# Binding a DUF3037 domain around its tryptophan

A tryptophan sits on a helix of this bacterial DUF3037 domain-containing protein, offering a broad aromatic face and a ring NH that can donate a hydrogen bond. Our starting point is an 83-residue helical minibinder. The structures and binding outcomes here are all predictions, with no affinity measurements behind them.

Target sequence: MHAPEVYDYAIVRVVPRVEREEFINAGVILSCQRTGFLQAAIALDEARLLALDPHADIDTVRRHLAAIVAICAGDEACGPIARLPYRQRFHWLTAKRSAIIQTSPVHTGRCTDAAAALEHIMDRMVRPLP

Starting binder: GSSFEEEFEKLFEEALNEESEEALKKLGIKIAEAKSEGDEKWEEFKKVVKKFSPEQFKKVISLLFNGNSPLYEDFLDFFLELR

The two are predicted to dock like this:
């Protein structure tokens, strides 16, 4: 059995009207520095988003969320930002900012499989409850 | 200024003038450090933001994101609000 590894994660939030401070959870960014893991998973509930703001631009929200996934993956089309070290990419993506895409505070956990941890957090925090 | 403020200003000028990946990555790392190292570093960063024009920030942030990422606009708007 492998020793558990420490990971950091943040919940991705869509904040359609920043001044109202209302949001839905739409994804998770997870980093495990020891193994170089950095990924985001996304699940956008459009009905919930439109309930907060009937005029929300869903296409724009989807493009912002896709950019987070691409930067985590190191997609060269994203520019030099995607070629920063894992730690710095995580810090940029989790930076507190007044934008329609924000994150929760960073949380820490332990796992033996970072990809499985990412999907577990998605199930608990983002996807519809059973 | 402080050592952090002076170093940040130098990195911003290098990114702006050289437009090289190396200069842009050094700047990107320094910005991430300012965010992660607490309010004092962030206040030093904000002082540097005020020394450069909106056009200079637009150029540098665009280069970091290849000019077509939707996140570019979020970060550009954020930085311009710090002025």
């Amino acid at each position: 059995m492998h020793a558990p590894e420490v990971y950091d994660y943040a919940i991705v939030r869509v904040v359609p009207r920043v001044e109202r401070e209302e949001f839905i959870n739409a994804g998770v960014i997870l980093s495990c520095q020891r193994t170089g893991f950095l990924q985001a998973a996304i699940a956008l509930d459009e009905a919930r988003l439109l309930a907060l703001d009937p005029h929300a631009d869903i296409d724009t929200v989807r493009r912002h969320l896709a950019a987070i996934v691409a930067i985590c993956a190191g997609d060269e089309a994203c520019g030099p930002i995607a070629r920063l070290p894992y730690r710095q990419r995580f810090h940029w993506l989790t930076a507190k900012r007044s934008a329609i895409i924000q994150t929760s505070p960073v949380h820490t956990g332990r796992c033996t499989d970072a990809a499985a941890a990412l999907e577990h957090i998605m199930d608990r925090m983002v996807r519809p409850l059973p | 200024g402080s050592s952090f403020e002076e170093e940040f200003e130098k990195l911003f000028e290098e990114a702006l003038n050289e437009e090289s990946e190396e200069a842009l990555k050094k700047l990107g790392i320094k910005i991430a450090e300012a965010k992660s190292e607490g309010d004092e570093k962030w206040e030093e960063f904000k002082k540097v933001v005020k020394k450069f024009s909106p056009e200079q920030f637009k150029k540098v942030i665009s280069l970091l994101f290849n000019g077509n990422s939707p996140l570019y606009e979020d970060f550009l708007d954020f930085f311009l609000e710090l002025r």

Each variant makes swaps in the binder and is compared with the parent sequence, the best design up to that point. Only swaps that improve on the parent are carried forward.

## Helix 2 and the edges of the site

The first variant, Ile29Val/Glu43Lys, has weaker predicted binding. The binder's Ile29 rests against the target's Pro85 and Gln88, while the shorter valine keeps only Gln88. Position 43 makes no lasting contact with either charge, so the lost packing may contribute, though the swaps cannot be separated.

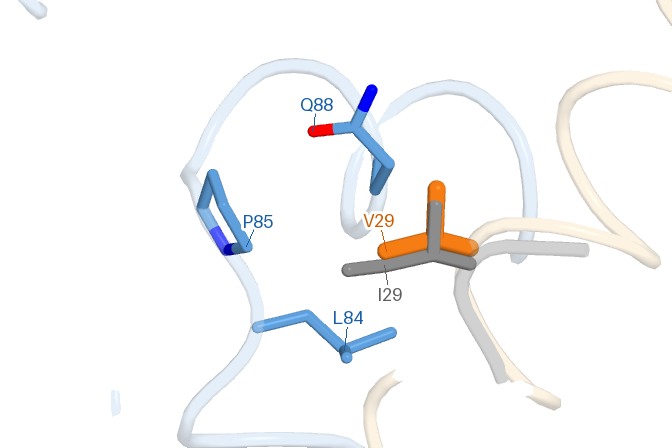
Ile29Val beside Leu84, Pro85 and Gln88, with the old side chain gray, the new one orange and the target's residues blue. These views use one predicted model apiece and draw its polar contacts as dashes; the discussion ignores those that don't recur across predictions.

Leu24Met/Pro70Ala is disfavored by the calculation. Methionine meets the target's Pro80 just as leucine does. On helix 5, alanine stays against the target's Arg63 and His64, adding a backbone hydrogen bond to the latter, but loses Ala67. The rigidity of proline's ring may also be missed.

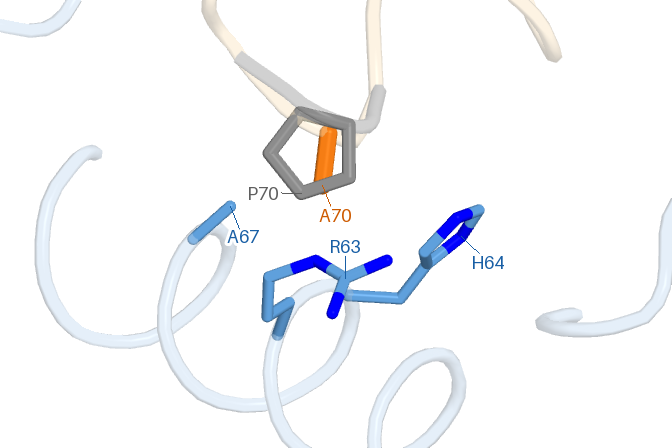
Pro70Ala near the target's Arg63, His64 and Ala67.

With Leu24Tyr/Lys35His, the modelled interaction gets weaker. Both rings inherit the old partners, the target's Pro80 for position 24 and Ala95 for position 35, so the contacts do not explain the decline.

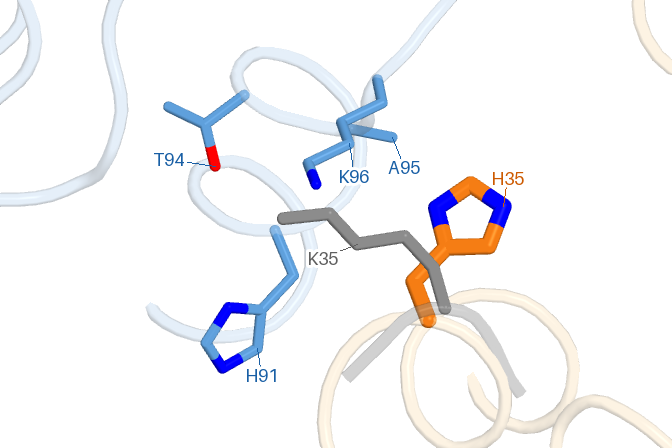
Lys35His with the target's His91, Thr94, Ala95 and Lys96.

## The tryptophan face and the neighboring loop

For Ala32Ile/Asn66Gly, predicted binding is stronger. Alanine reaches only the target's Gln88, whereas isoleucine also lies against His91 and Trp92, a plausible gain in buried nonpolar surface. Glycine gives up asparagine's hydrogen bond to the target's Ala77 backbone and merely grazes the Cys78–Pro80 loop. Nearby, the binder's Leu64 shifts its packing from Trp92 to Ile81. Both swaps enter the parent sequence.

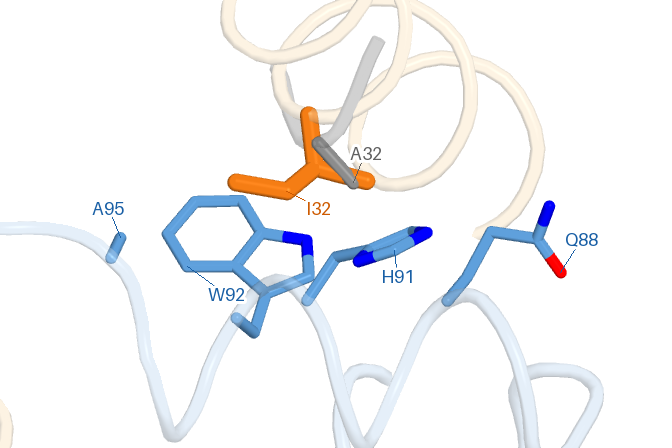
Ala32Ile facing the target's Gln88, His91, Trp92 and Ala95.

Leu64Asn/Pro70Thr makes predicted binding much weaker. The binder's Leu64 normally pairs its backbone with the target's Ile81 and nestles against that residue, but this variant cannot be placed reliably on the target. A polar amide may suit that greasy spot poorly, or losing the proline may be responsible.

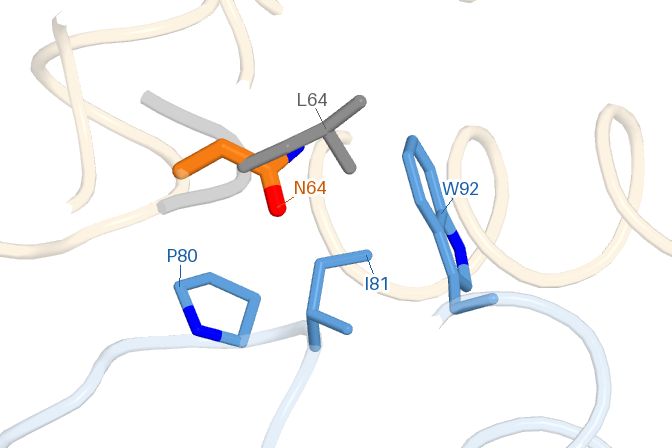
Leu64Asn beside the target's Pro80, Ile81 and Trp92.

The calculation disfavors Ile32Val/Leu64Met. Valine keeps all of isoleucine's partners, and methionine preserves the backbone hydrogen bond to the target's Ile81 while extending to Trp92. Valine may fill its space less completely, but the contacts show no clear cause.

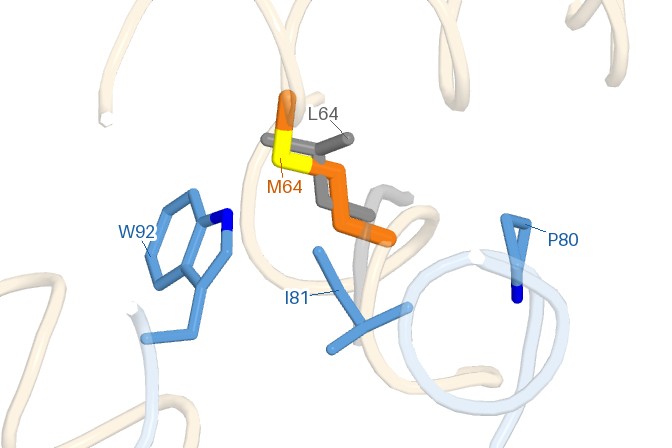
Leu64Met with the target's Pro80, Ile81 and Trp92.

Next comes Ile32Leu/Glu33Ile, and the modelled interaction gets much weaker. Leucine holds the target's His91 and Trp92 but lets go of Gln88, and position 33 loses its faint touch there too. The binder's Phe79 also leaves Trp92. Leucine branches farther from the backbone than isoleucine, so shape may matter as well as greasiness.

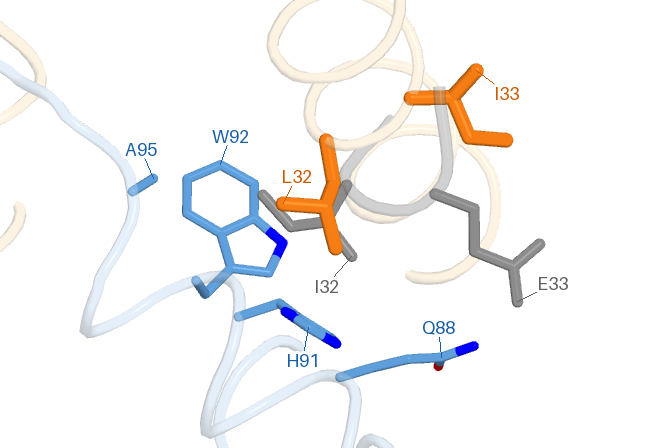
Ile32Leu/Glu33Ile near the target's Gln88, His91, Trp92 and Ala95.

## Helix 5 and the target's histidines

Ser36Arg/Asp74Leu is favored by the calculation. Serine hardly reaches the target's His91, while the longer arginine lies along it and forms a hydrogen bond. At position 74, leucine trades aspartate's hydrogen bond to the target's His64 and contact with Ala99 for packing against His64 and Ile101. That neighborhood may prefer hydrocarbon to a carboxylate, although either swap could supply the gain. The parent sequence takes both.

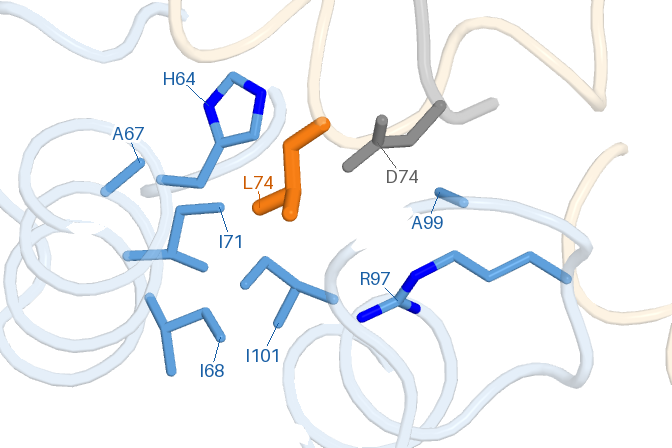
Asp74Leu among the target's His64, Ala67, Ile68, Ile71, Arg97, Ala99 and Ile101.

Gly28Ala/Leu74Ile leaves predicted binding essentially unchanged. The binder's backbone at position 28 still hydrogen-bonds to the target's Trp92, and the added methyl touches that residue. Isoleucine retains the target's His64 but loses Ile101, so small gains and losses may cancel. Neither swap is kept.

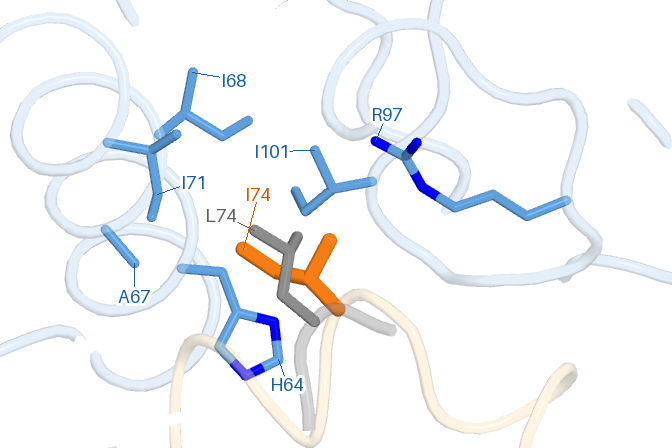
Leu74Ile with the target's His64, Ala67, Ile68, Ile71, Arg97 and Ile101.

With Leu64Trp/Leu74Asn, predicted binding is far weaker. The new tryptophan keeps the contacts with the target's Ile81 and adds Trp92, but the binder's Ile31 loses Trp92 and Arg36 loses its hydrogen bond, perhaps through crowding. Asparagine replaces packing against the target's Ile101 with a hydrogen bond to its backbone, which may not repay the cost of burying an amide.

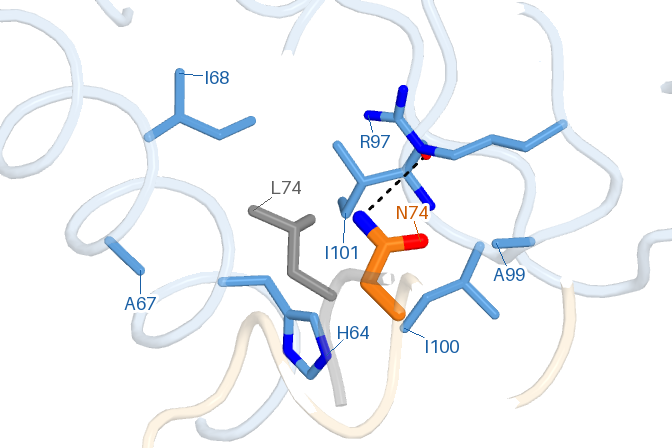
Leu74Asn near the target's His64, Ala67, Ile68, Arg97, Ala99, Ile100 and Ile101.

Leu71His/Leu74Tyr weakens the modelled interaction. Tyrosine keeps leucine's partners, adds the target's Ala67 and Ile68, and hydrogen-bonds to Arg97. Histidine, however, exchanges the target's Ile71 for Ala70, and the binder's Arg36 again loses its hydrogen bond. These rings may be too bulky or polar to share this largely nonpolar surface.

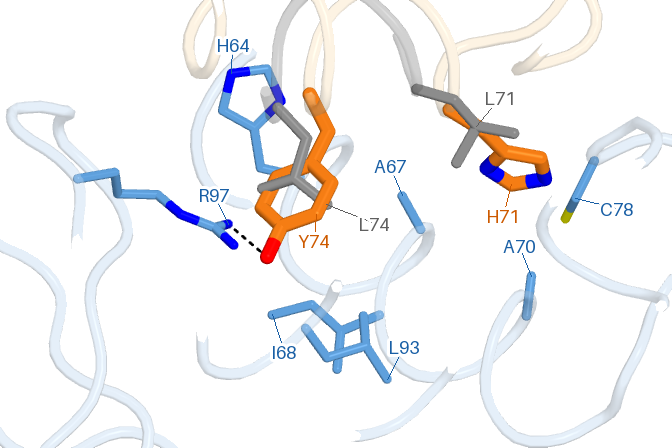
Leu71His/Leu74Tyr beside the target's His64, Ala67, Ile68, Ala70, Cys78, Leu93 and Arg97.

## Around the rim

The calculation strongly disfavors Lys25Asp/Arg36Thr. Aspartate forms a salt bridge with the target's Arg83, but gives up lysine's packing along Arg83 and Leu84. Threonine only brushes the target's His91, with no hydrogen bond. Both positions seem to benefit from reach, and an exposed salt bridge may be poor compensation.

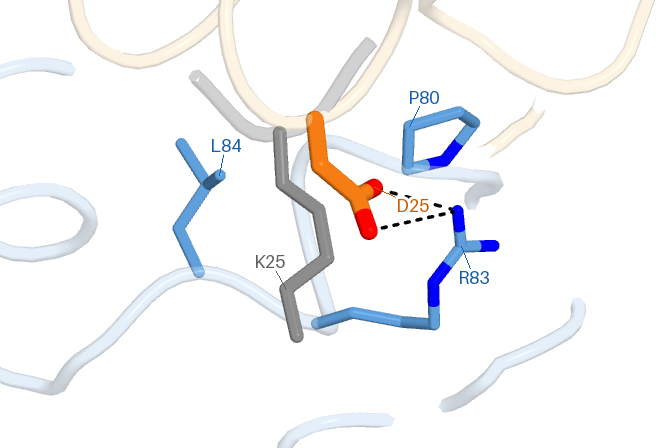
Lys25Asp next to the target's Pro80, Arg83 and Leu84.

Predicted binding is weaker for Leu63Pro/Glu73Trp. Tryptophan settles against the target's His64, which glutamate scarcely meets, and position 63 remains marginal to the target's Pro80. Proline may disturb helix 4, since it lacks a backbone NH, and the binder's Arg36 loses its hydrogen bond to His91.

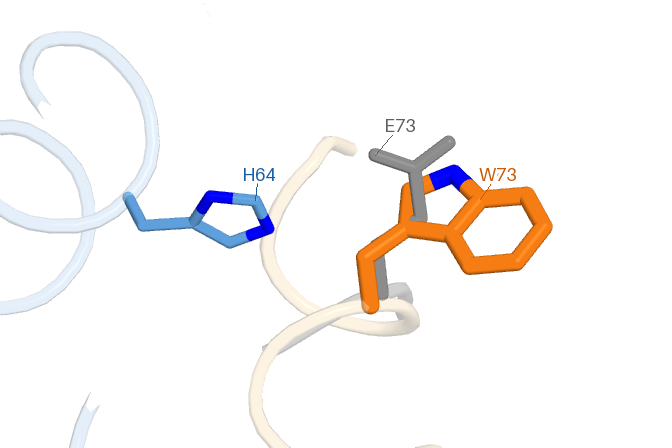
Glu73Trp beside the target's His64.

Gly28Ala/Ile29Val makes no appreciable difference to the modelled interaction and is not kept. The backbone hydrogen bond to the target's Trp92 survives, and valine matches isoleucine's current contacts with Leu84 and Gln88. In this parent, isoleucine already lacks the Pro85 contact, which may be why shortening it now seems harmless.

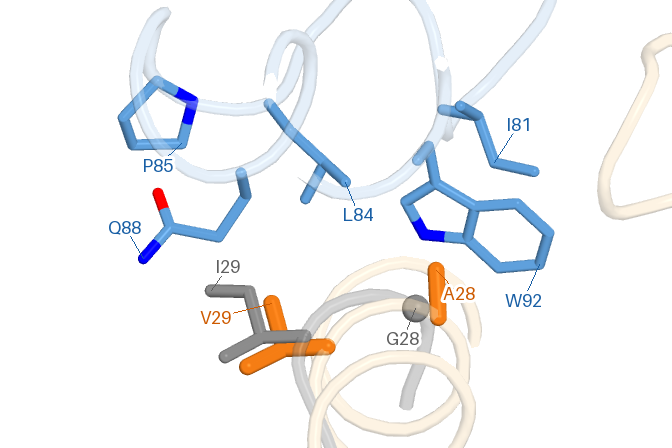
Gly28Ala/Ile29Val with the target's Ile81, Leu84, Pro85, Gln88 and Trp92.

## Beside the target's Cys78

With Leu71Ala/Glu81Asn, the modelled interaction gets stronger. Alanine keeps the target's Ile71 and Cys78 and releases Ala67, which the binder's Pro70 and Leu74 now take up. A smaller side chain may let helix 5 settle more comfortably. Position 81 has no lasting target contact before or after, though removing its charge could contribute. Both swaps join the parent sequence.

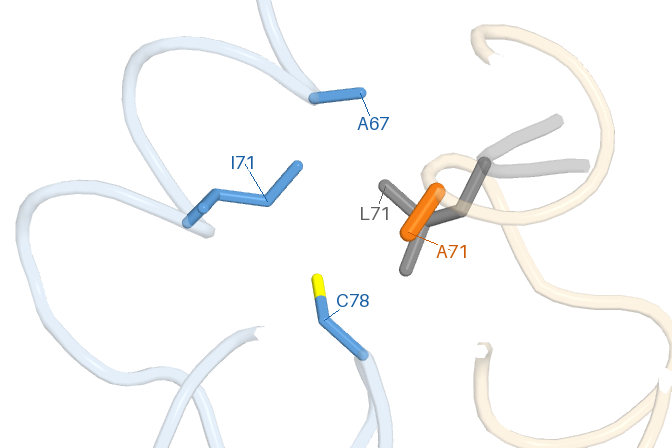
Leu71Ala facing the target's Ala67, Ile71 and Cys78.

Gly66Arg/Phe79Leu leaves predicted binding much weaker. In the parent, Gly66 skims the target's Ala77–Pro80 loop and Phe79 lies against Trp92, but the variant yields no trustworthy bound arrangement. Arginine could crowd the loop, glycine's flexibility could be needed, or the aromatic ring could be missed.

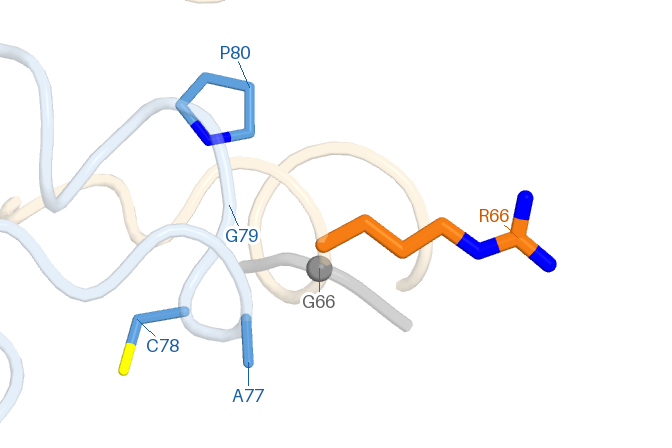
Gly66Arg laid onto the parent's pose, beside the target's Ala77, Cys78, Gly79 and Pro80.

## The whole interface

The best design carries Ala32Ile/Ser36Arg/Asn66Gly/Leu71Ala/Asp74Leu/Glu81Asn. Its predicted binding is much stronger than that of the starting binder, and its interface is modelled with confidence.

Final binder: GSSFEEEFEKLFEEALNEESEEALKKLGIKIIEAKREGDEKWEEFKKVVKKFSPEQFKKVISLLFGGNSPAYELFLDFFLNLR

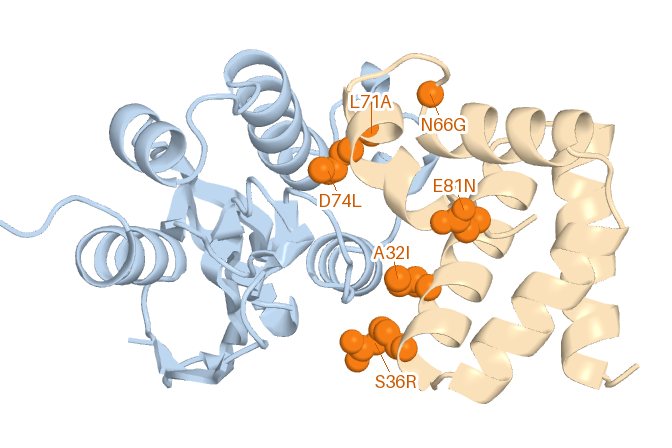
The final complex, with the target pale blue, the binder pale orange and the side chains that differ from the start as orange spheres.

The predictions favor a hydrophobic collar around the target's Trp92, built from the binder's Ile31, Ile32, Phe65, Phe75, Phe78 and Phe79. Backbone hydrogen bonds accompany it, from a small residue at position 28 to Trp92 and from Leu64 to the target's Ile81.

Because the swaps come in pairs, individual preferences are inferences. The calculations favor isoleucine at binder position 32, a long arginine at 36 to reach the target's His91, and lysine at 25 along the Arg83 loop. They favor glycine at 66, proline at 70 and alanine at 71, with a medium aliphatic side chain at 74 by the target's His64 and Ile101. At the rim, the binder's Glu21 and Glu73 form salt bridges with the target's Arg83 and Arg63.

The predictions count against designs that put asparagine at 64 or 74, bulky rings at 64, 71 or 74, short side chains at 25 and 36, or proline in helix 4. Extra contacts alone are an unreliable guide, and what this target appears to reward is nonpolar side chains of the right size and shape.